Designing an antibody Fv against a bacterial YcfA family protein

The target was a bacterial YcfA family protein: MSKRDKLWQKANSSPQNLTFNEFETLLEQSGWKFSRQKGSHRLWYSPNGQPLPIQPRKDGKAKPYQVQQFIKYQQEEE

The starting Fv, numbered sequentially along each chain, was: VH: QVQLQESGPGLVKPSQTLSLTCSFSGFSLSTINVGVGWIRQPSGKGLEWLAHIWWDDDKYYNPSLKSRLTISKDTSKNQVSLKITSVTAADTAVYFCAHLSDLIDAMVYWGQGTLVTVSS VL: DIQMTQSTSSLSASVGDRVTITCRASQSIFGGVNWYQQKPGKAVKLLIYYTDILQSGVPSRFSGSGSGTDYTLTISSLQQEDFATYFCQQVFDSPPTFGQGTKLEIK

Backbone model:
């Protein structure tokens, strides 16, 4: 199973345990492009140009609602 | 069940320091990703964020007021305090404290508010 | 600072009506909007966070939508307990800022 597939499964089943680095890796491996950092937000764009600002939790993990938004965009663009 | 209650002096004279205390139950500031914030509302007006403090003692202040604000916590007492120095009539408002979650970026539970009037 | 504008300060509706409250940001905020309900003498209540995610315990008649600069809160079938003032809040950039509020009056 590819690294992307493992991260995708983790994002869907246990988003609360996904690290911020794992989330950004998943975005990159899904064809998303990092644009810029504005304050605490890191702005990413989907392959179709949809913007998604993300920021880590203070504990270094991804925020579950932002992971869910990425999943929503992925499902809509497939 | 999460509950927060603000306490303050009711009436403060201009130029004095306003001290507010938030006492809460149903959560602890020893819990990761939890914080407490202060918001105020002048009569008939909107809400203004003042400051917040996280479980790890990280503190954030509204830049327009930052020189006058001090936030602190006492985790063992389940209390958060806010001080506002050099008050004027513009500081007359209802003051709220609220439970914050770093998971959802929202002020999840609020107290009922306490009125503070700045008057000679 | 990002300004949040609720162009309607007050509106009236009847029980059972569909009500929409709007909020506009001074720049794109990428869905970073929360909605709160305030009743006199009571604690403010979080309804919706990040555009459209319903807070636990909030009735399903509340929903949110929007993108870019334009966001809405909808109450699909207004109830007696829904008369209140509603505030939007942006959390995309510091400081977090609120709209001026929309007072919903029930006829």
């Amino acid at each position: 199973m590819s690294k992307r597939d493992k991260l995708w499964q983790k994002a869907n089943s246990s988003p609360q345990n996904l690290t911020f680095n794992e989330f950004e890796t998943l975005l990159e491996q899904s064809g998303w492009k990092f644009s810029r950092q504005k304050g605490s937000h890191r702005l990413w764009y989907s392959p179709n140009g949809q913007p998604l600002p993300i920021q880590p939790r203070k504990d270094g993990k991804a925020k579950p609602y932002q992971v869910q938004q990425f999943i929503k965009y992925q499902q809509e663009e497939e | 069940q999460v509950q927060l209650q603000e306490s303050g002096p009711g009436l403060v004279k201009p130029s004095q320091t306003l001290s507010l205390t938030c006492s809460f139950s149903g959560f602890s500031l020893s819990t990761i990703n939890v914080g407490v914030g202060w918001i105020r509302q002048p009569s008939g007006k909107g809400l203004e964020w003042l400051a917040h403090i996280w479980w790890d003692d990280d503190k954030y202040y509204n830049p327009s007021l930052k020189s006058r604000l001090t936030i602190s916590k006492d985790t063992s007492k389940n209390q958060v305090s806010l001080k506002i120095t050099s008050v004027t009539a513009a500081d007359t408002a209802v003051y709220f404290c609220a439970h914050l979650s770093d998971l959802i970026d929202a002020m999840v539970y609020w107290g009922q508010g306490t009125l503070v009037t700045v008057s000679s | 600072d990002i300004q949040m504008t609720q162009s309607t300060s007050s509106l009236s509706a009847s029980v059972g009506d569909r009500v929409t409250i709007t909020c506009r940001a001074s720049q794109s905020i990428f869905g970073g909007v929360n909605w709160y309900q305030q009743k006199p003498g009571k604690a403010v209540k979080l309804l919706i966070y990040y555009t459209d995610i319903l807070q636990s315990g909030v009735p399903s008649r509340f929903s949110g939508s929007g993108s870019g600069t334009d966001y809405t809160l909808t109450i699909s079938s207004l109830q007696q307990e829904d008369f209140a003032t509603y505030f939007c809040q942006q959390v995309f950039d510091s400081p977090p800022t609120f709209g001026q509020g929309t007072k919903l009056e029930i006829k």

All structures and binding effects described here were predicted by computation, and none was measured in an experiment.

1. The first change was heavy-chain Asp102Tyr in CDR-H3, where the aspartate formed a salt bridge with target Lys63 and hydrogen bonds to that residue and the backbone of target Lys58. The change was predicted to weaken binding greatly. The variant could not be placed reliably on the target, but a bulky, neutral ring probably could not replace the carboxylate. The starting design remained the template, the best design so far.

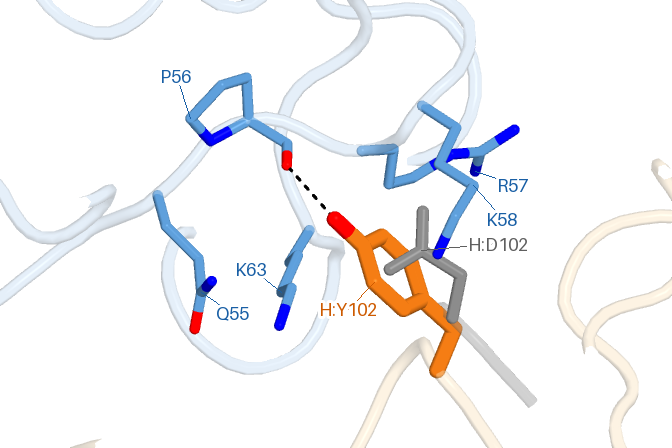
Heavy-chain Asp102Tyr is shown near target Arg57, Lys58 and Lys63, with the old side chain gray, the new one orange and target residues blue. Here and below, any dashes link polar atoms that lie close in one sampled model; the text follows the consensus of the predictions, so the two can differ.

2. Heavy-chain Asp56Asn altered a CDR-H2 residue that formed a salt bridge with target Lys58. Relative to the template, it raised predicted affinity. Asn56 only grazed the lysine, but heavy-chain Tyr60 gained a hydrogen bond to it, and heavy-chain Ile32 settled against target Asp59. With heavy-chain Asp58 already pairing with that lysine, a second charge may have been dispensable. This variant became the template.

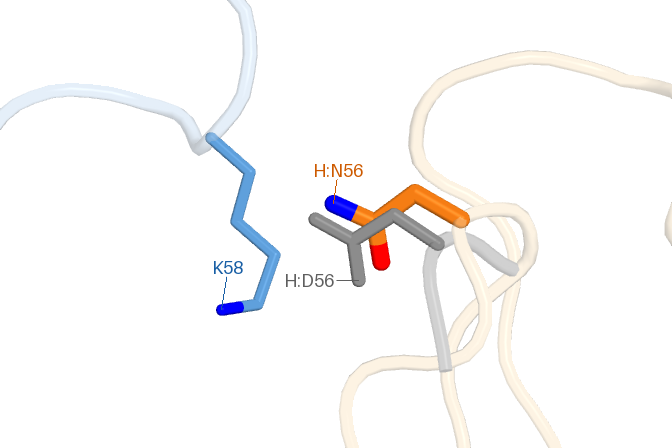
Heavy-chain Asp56Asn is shown beside target Lys58.

3. Heavy-chain Asp105Gln replaced a CDR-H3 aspartate that lay against target Lys63, paired with its charge and hydrogen-bonded to target Tyr65. The variant lost much of its predicted affinity and was dropped. Glutamine made only a hydrogen bond to the lysine, suggesting that a longer, neutral side chain could not serve both partners.

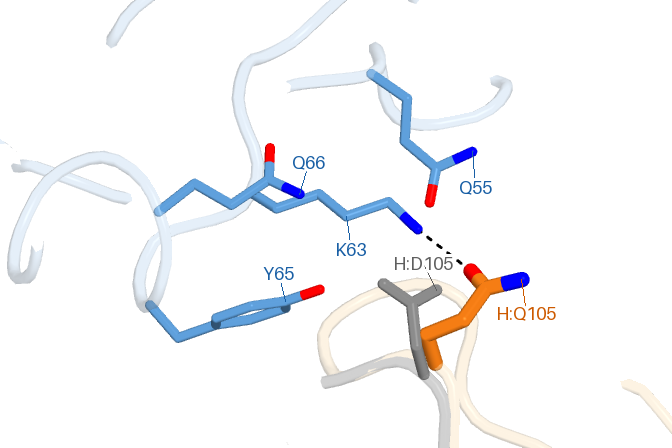
Heavy-chain Asp105Gln is shown with target Lys63 and Tyr65.

4. Light-chain Phe30Asp changed a CDR-L1 residue whose ring rested on target Leu43, Pro51 and Pro53. It sharply weakened modelled binding, and the template stood. Aspartate reached only target Pro53, and light-chain Phe92 lost its packing against target Lys38. A small, charged group was probably a poor cover for this nonpolar patch.

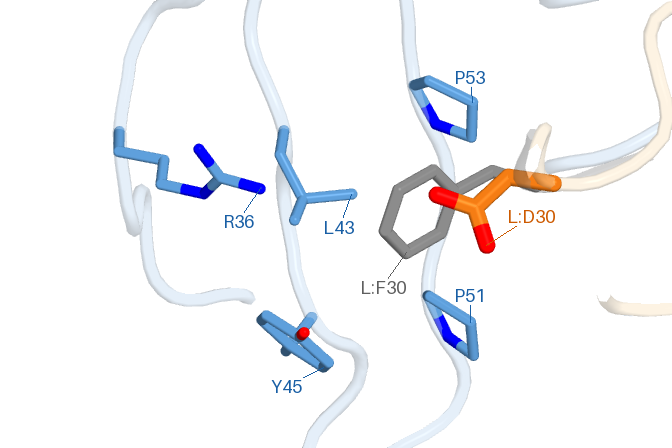
Light-chain Phe30Asp is shown with target Leu43, Pro51 and Pro53.

5. Light-chain Tyr49Trp and Phe92Gly came together. The framework tyrosine touched target Tyr65, while the CDR-L3 phenylalanine lay against target Lys38, His41 and Pro53 and hydrogen-bonded to the histidine through its backbone. Against the template, the pair lowered computed affinity and was not kept. Trp49 still touched target Tyr65, but Gly92 barely reached target His41. Light-chain Asp93 gained a salt bridge to target Lys38, while heavy-chain Asp58 and light-chain Gln27 and Ile53 lost interactions. Removing the ring was a plausible cause, though neither change was tested alone.

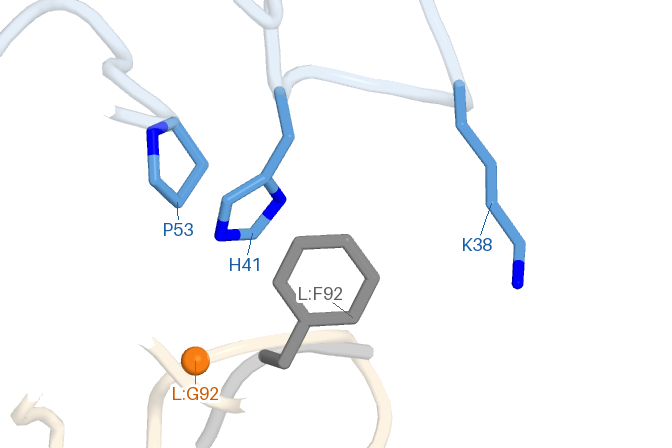
Light-chain Phe92Gly is shown with target Lys38, His41 and Pro53.

6. Light-chain Ile53Pro replaced a CDR-L2 side chain that leaned on target Tyr65. The variant lost predicted affinity and was set aside. Proline made no lasting contact with the target, and its restricted backbone may also have strained the loop.

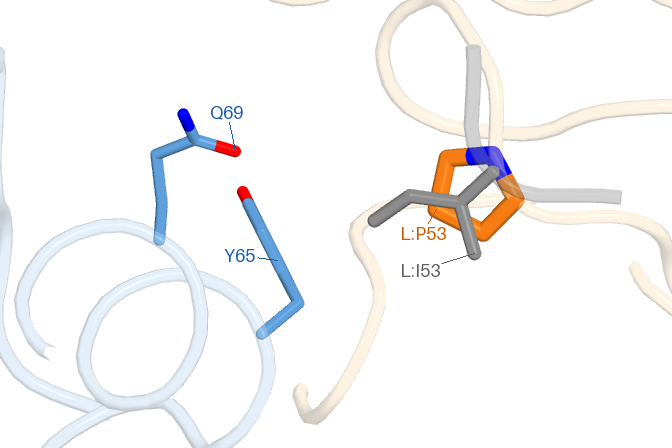
Light-chain Ile53Pro is shown near target Tyr65 and Gln69.

7. Light-chain Phe30Val again changed the ring covering target Leu43, Pro51 and Pro53. It weakened predicted binding, so phenylalanine stayed. Valine held both prolines but missed the leucine. Target Lys38 lost contacts with light-chain Gln27 and Phe92 and gained a salt bridge with light-chain Asp93. The loss was milder than with aspartate, suggesting that both nonpolar character and size mattered here.

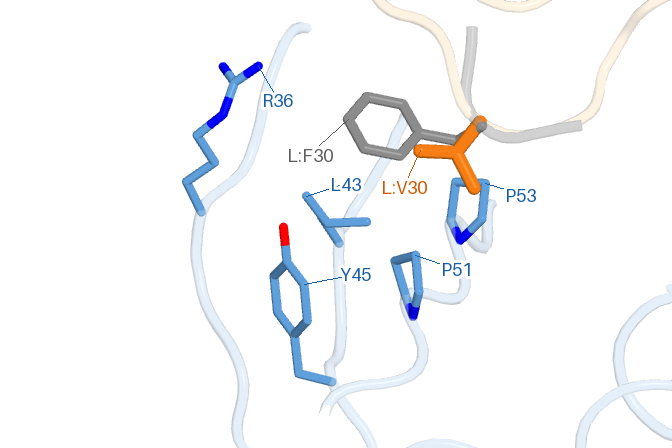
Light-chain Phe30Val is shown with target Leu43, Pro51 and Pro53.

8. Heavy-chain Asn33Tyr and Leu103Trp changed a CDR-H1 residue hydrogen-bonded to target Asp59 and a CDR-H3 residue lying against target Arg57. With the template as baseline, they greatly lowered expected affinity and were discarded. No dependable bound structure emerged. The larger rings may have crowded this target loop, but their effects could not be separated.

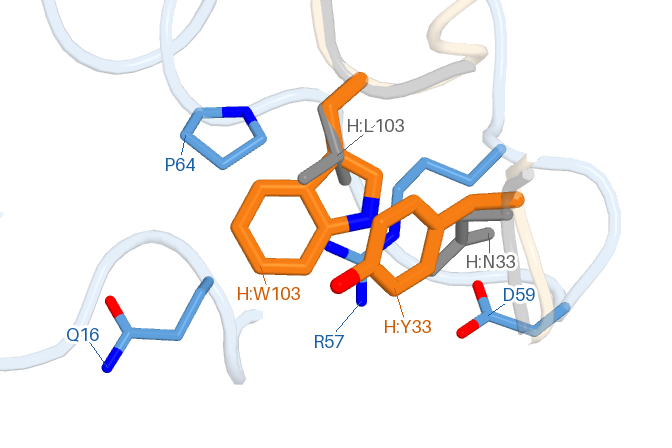
Heavy-chain Asn33Tyr and Leu103Trp are shown with target Arg57 and Asp59.

9. Heavy-chain Leu103Glu changed only the leucine against target Arg57. The variant lost modelled affinity, leaving the template in place. Glutamate kept the packing and even added a salt bridge to the arginine, so the contacts did not explain the loss. Stripping water from a charge can cost more than an ion pair repays, which may have happened here.

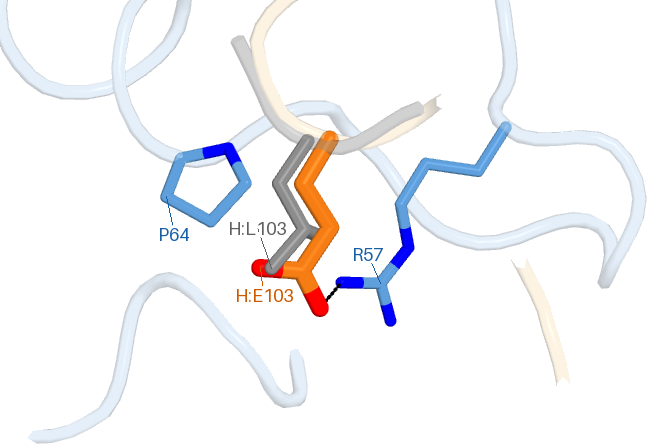
Heavy-chain Leu103Glu is shown with target Arg57 and Pro64.

10. Heavy-chain Ile104Tyr in CDR-H3 was paired with light-chain Asp52Ser in CDR-L2. The old residues only brushed target Tyr65 and Lys72, respectively. The pair greatly weakened predicted binding and was not carried forward. The complex could not be modelled with confidence, and either change might have disturbed the shape of its loop.

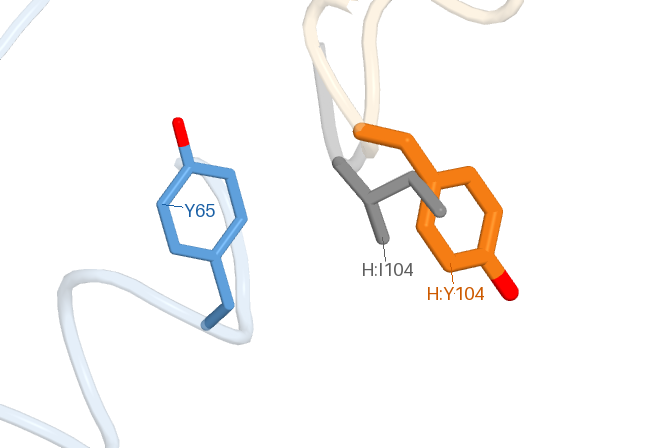
Heavy-chain Ile104Tyr is shown beside target Tyr65.

11. Light-chain Gly31Arg and Phe92Leu were made together. The CDR-L1 glycine had no stable target contact, whereas the phenylalanine touched target Lys38, His41 and Pro53. Compared with the template, the pair raised predicted affinity. Leu92 preserved that packing and the backbone hydrogen bond to target His41, while Arg31 just reached target Gln69 and Tyr73. These small differences did not reveal which change helped. Both entered the template.

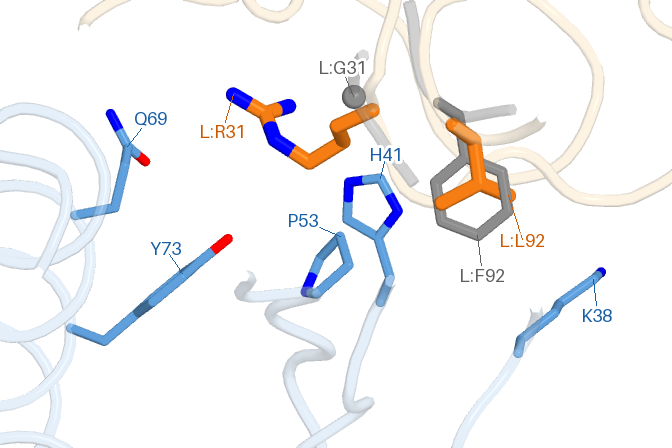
Light-chain Gly31Arg and Phe92Leu are shown with target Lys38, His41, Pro53, Gln69 and Tyr73.

12. Heavy-chain Ile104Leu exchanged the residue grazing target Tyr65 for its isomer. The variant suffered a large loss of computed affinity and was dropped. Leucine grazed the same tyrosine, so the contacts offered no explanation. Isoleucine branches closer to the backbone, which may have helped hold CDR-H3 in shape.

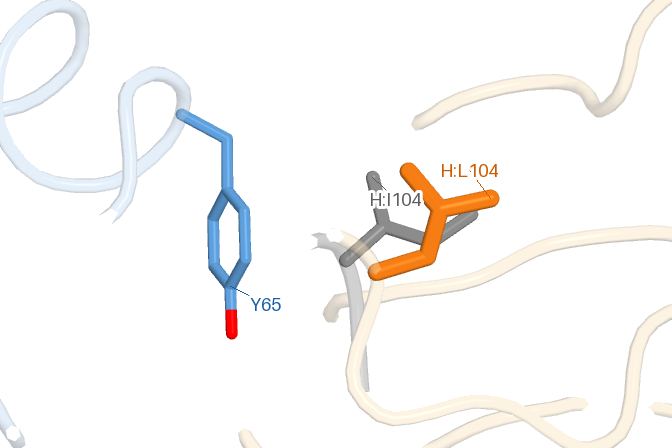
Heavy-chain Ile104Leu is shown beside target Tyr65.

13. Heavy-chain Ile32Val and Trp54Met changed a CDR-H1 residue resting on target Asp59 and a CDR-H2 ring lying against target Lys58. Together they weakened modelled binding, and neither was kept. Val32 scarcely reached the aspartate and Met54 had no consistent contact, although heavy-chain Asn33 and Ile104 gained packing against target Arg57 and Tyr65, respectively. Lost cover for the lysine may have mattered, but the changes were not separated.

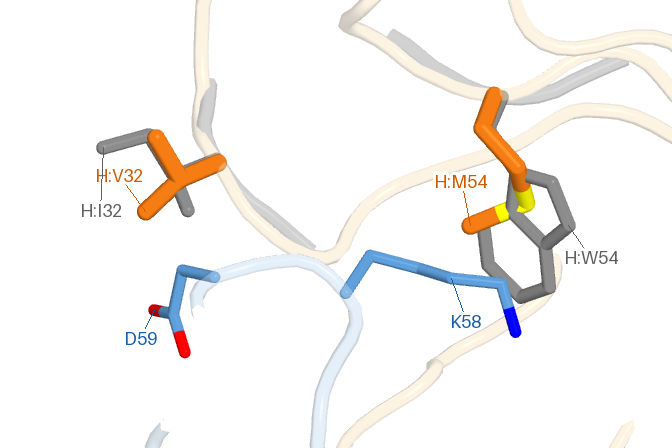
Heavy-chain Ile32Val and Trp54Met are shown with target Lys58 and Asp59.

14. Light-chain Leu92Phe put phenylalanine back where leucine touched target Lys38, His41 and Pro53. It raised predicted affinity above the template's and was adopted. Phe92 kept the backbone hydrogen bond and packed against target His41 and Pro53. Light-chain Arg31 now lay against target Gln69 and hydrogen-bonded to it, while target Tyr65 gained packing from heavy-chain Asp105 and lost it from light-chain Tyr49 and Ile53. Only light-chain Gly31Arg distinguished this design from variant 2, so the arginine had probably driven the gain in variant 11.

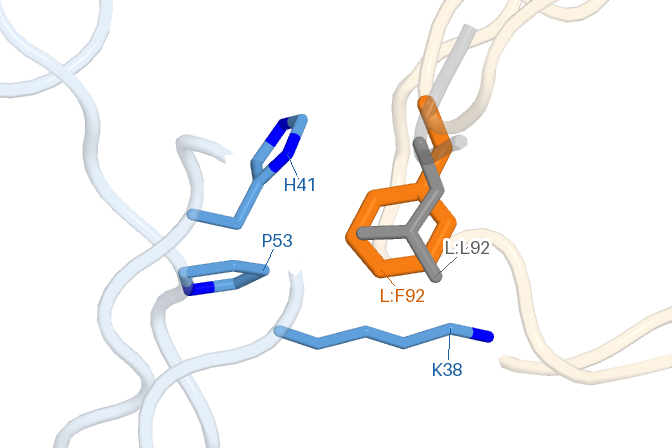
Light-chain Leu92Phe is shown with target Lys38, His41 and Pro53.

15. Heavy-chain Asp105Glu lengthened the acid that engaged target Lys63 and Tyr65. The variant lost much of its expected affinity, and aspartate stayed. Glutamate kept the salt bridge and hydrogen bond and added contacts with target Gln55, but no longer packed against the tyrosine. Light-chain Ile53 regained that tyrosine, while light-chain Arg31 lost packing against target Gln69. Taken with the glutamine variant, this suggested that one extra methylene was too much, whatever the charge.

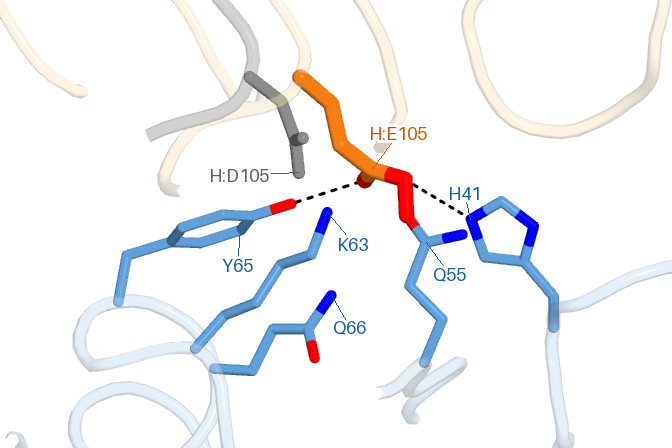
Heavy-chain Asp105Glu is shown with target Gln55, Lys63 and Tyr65.

16. Heavy-chain Ile32Pro changed a residue that by then only brushed target Asp59. It kept predicted affinity near baseline, and the template was retained. Proline made no persistent contact, and light-chain Asp93 lost its salt bridge to target Lys38, suggesting that neither interaction contributed much.

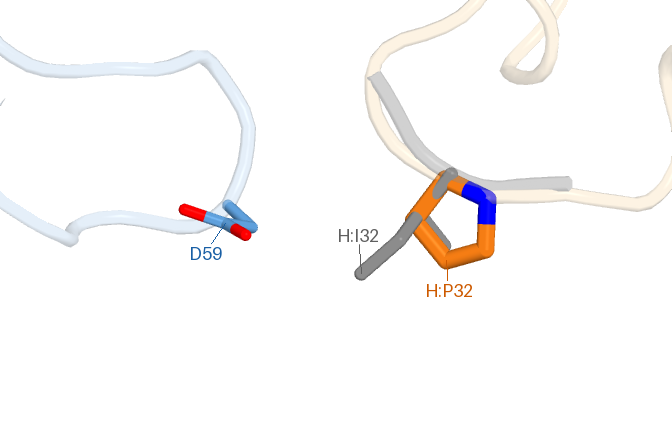
Heavy-chain Ile32Pro is shown beside target Asp59.

The best design was variant 14, which carried heavy-chain Asp56Asn and light-chain Gly31Arg. Its interface was modelled with confidence, and it was predicted to bind far better than the start.

Its sequence was: VH: QVQLQESGPGLVKPSQTLSLTCSFSGFSLSTINVGVGWIRQPSGKGLEWLAHIWWNDDKYYNPSLKSRLTISKDTSKNQVSLKITSVTAADTAVYFCAHLSDLIDAMVYWGQGTLVTVSS VL: DIQMTQSTSSLSASVGDRVTITCRASQSIFRGVNWYQQKPGKAVKLLIYYTDILQSGVPSRFSGSGSGTDYTLTISSLQQEDFATYFCQQVFDSPPTFGQGTKLEIK

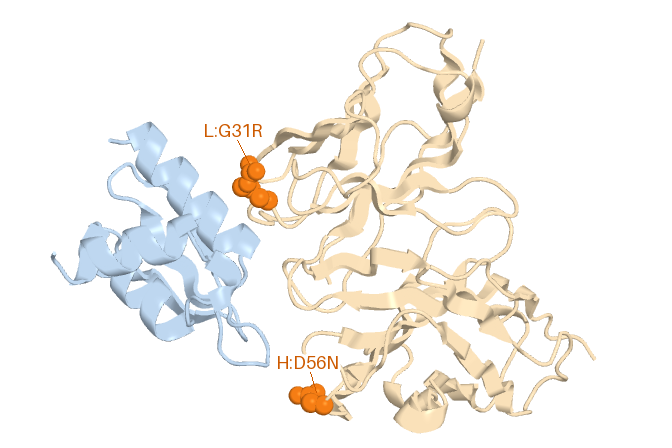
The final complex is shown with the target pale blue, the binder pale orange and side chains differing from the start as orange spheres.

In the heavy chain, the predictions favored short acids at positions 102 and 105 facing target Lys63, with leucine at 103 against target Arg57 and isoleucine at 104. Around target Lys58, they favored a design with heavy-chain Trp54, Trp55, Tyr60 and Asp58, plus neutral asparagine at 56. In the light chain, they favored phenylalanine at 30 and 92 over target Leu43, Pro51, Pro53 and His41, and arginine at 31 joining light-chain Tyr50 at target Gln69. They argued against shrinking those phenylalanines, lengthening heavy-chain Asp105, putting acids at light-chain 30 or heavy-chain 103, and placing proline at light-chain 53. Every variant altering heavy-chain 102 to 105 lowered predicted affinity, even when the change looked conservative.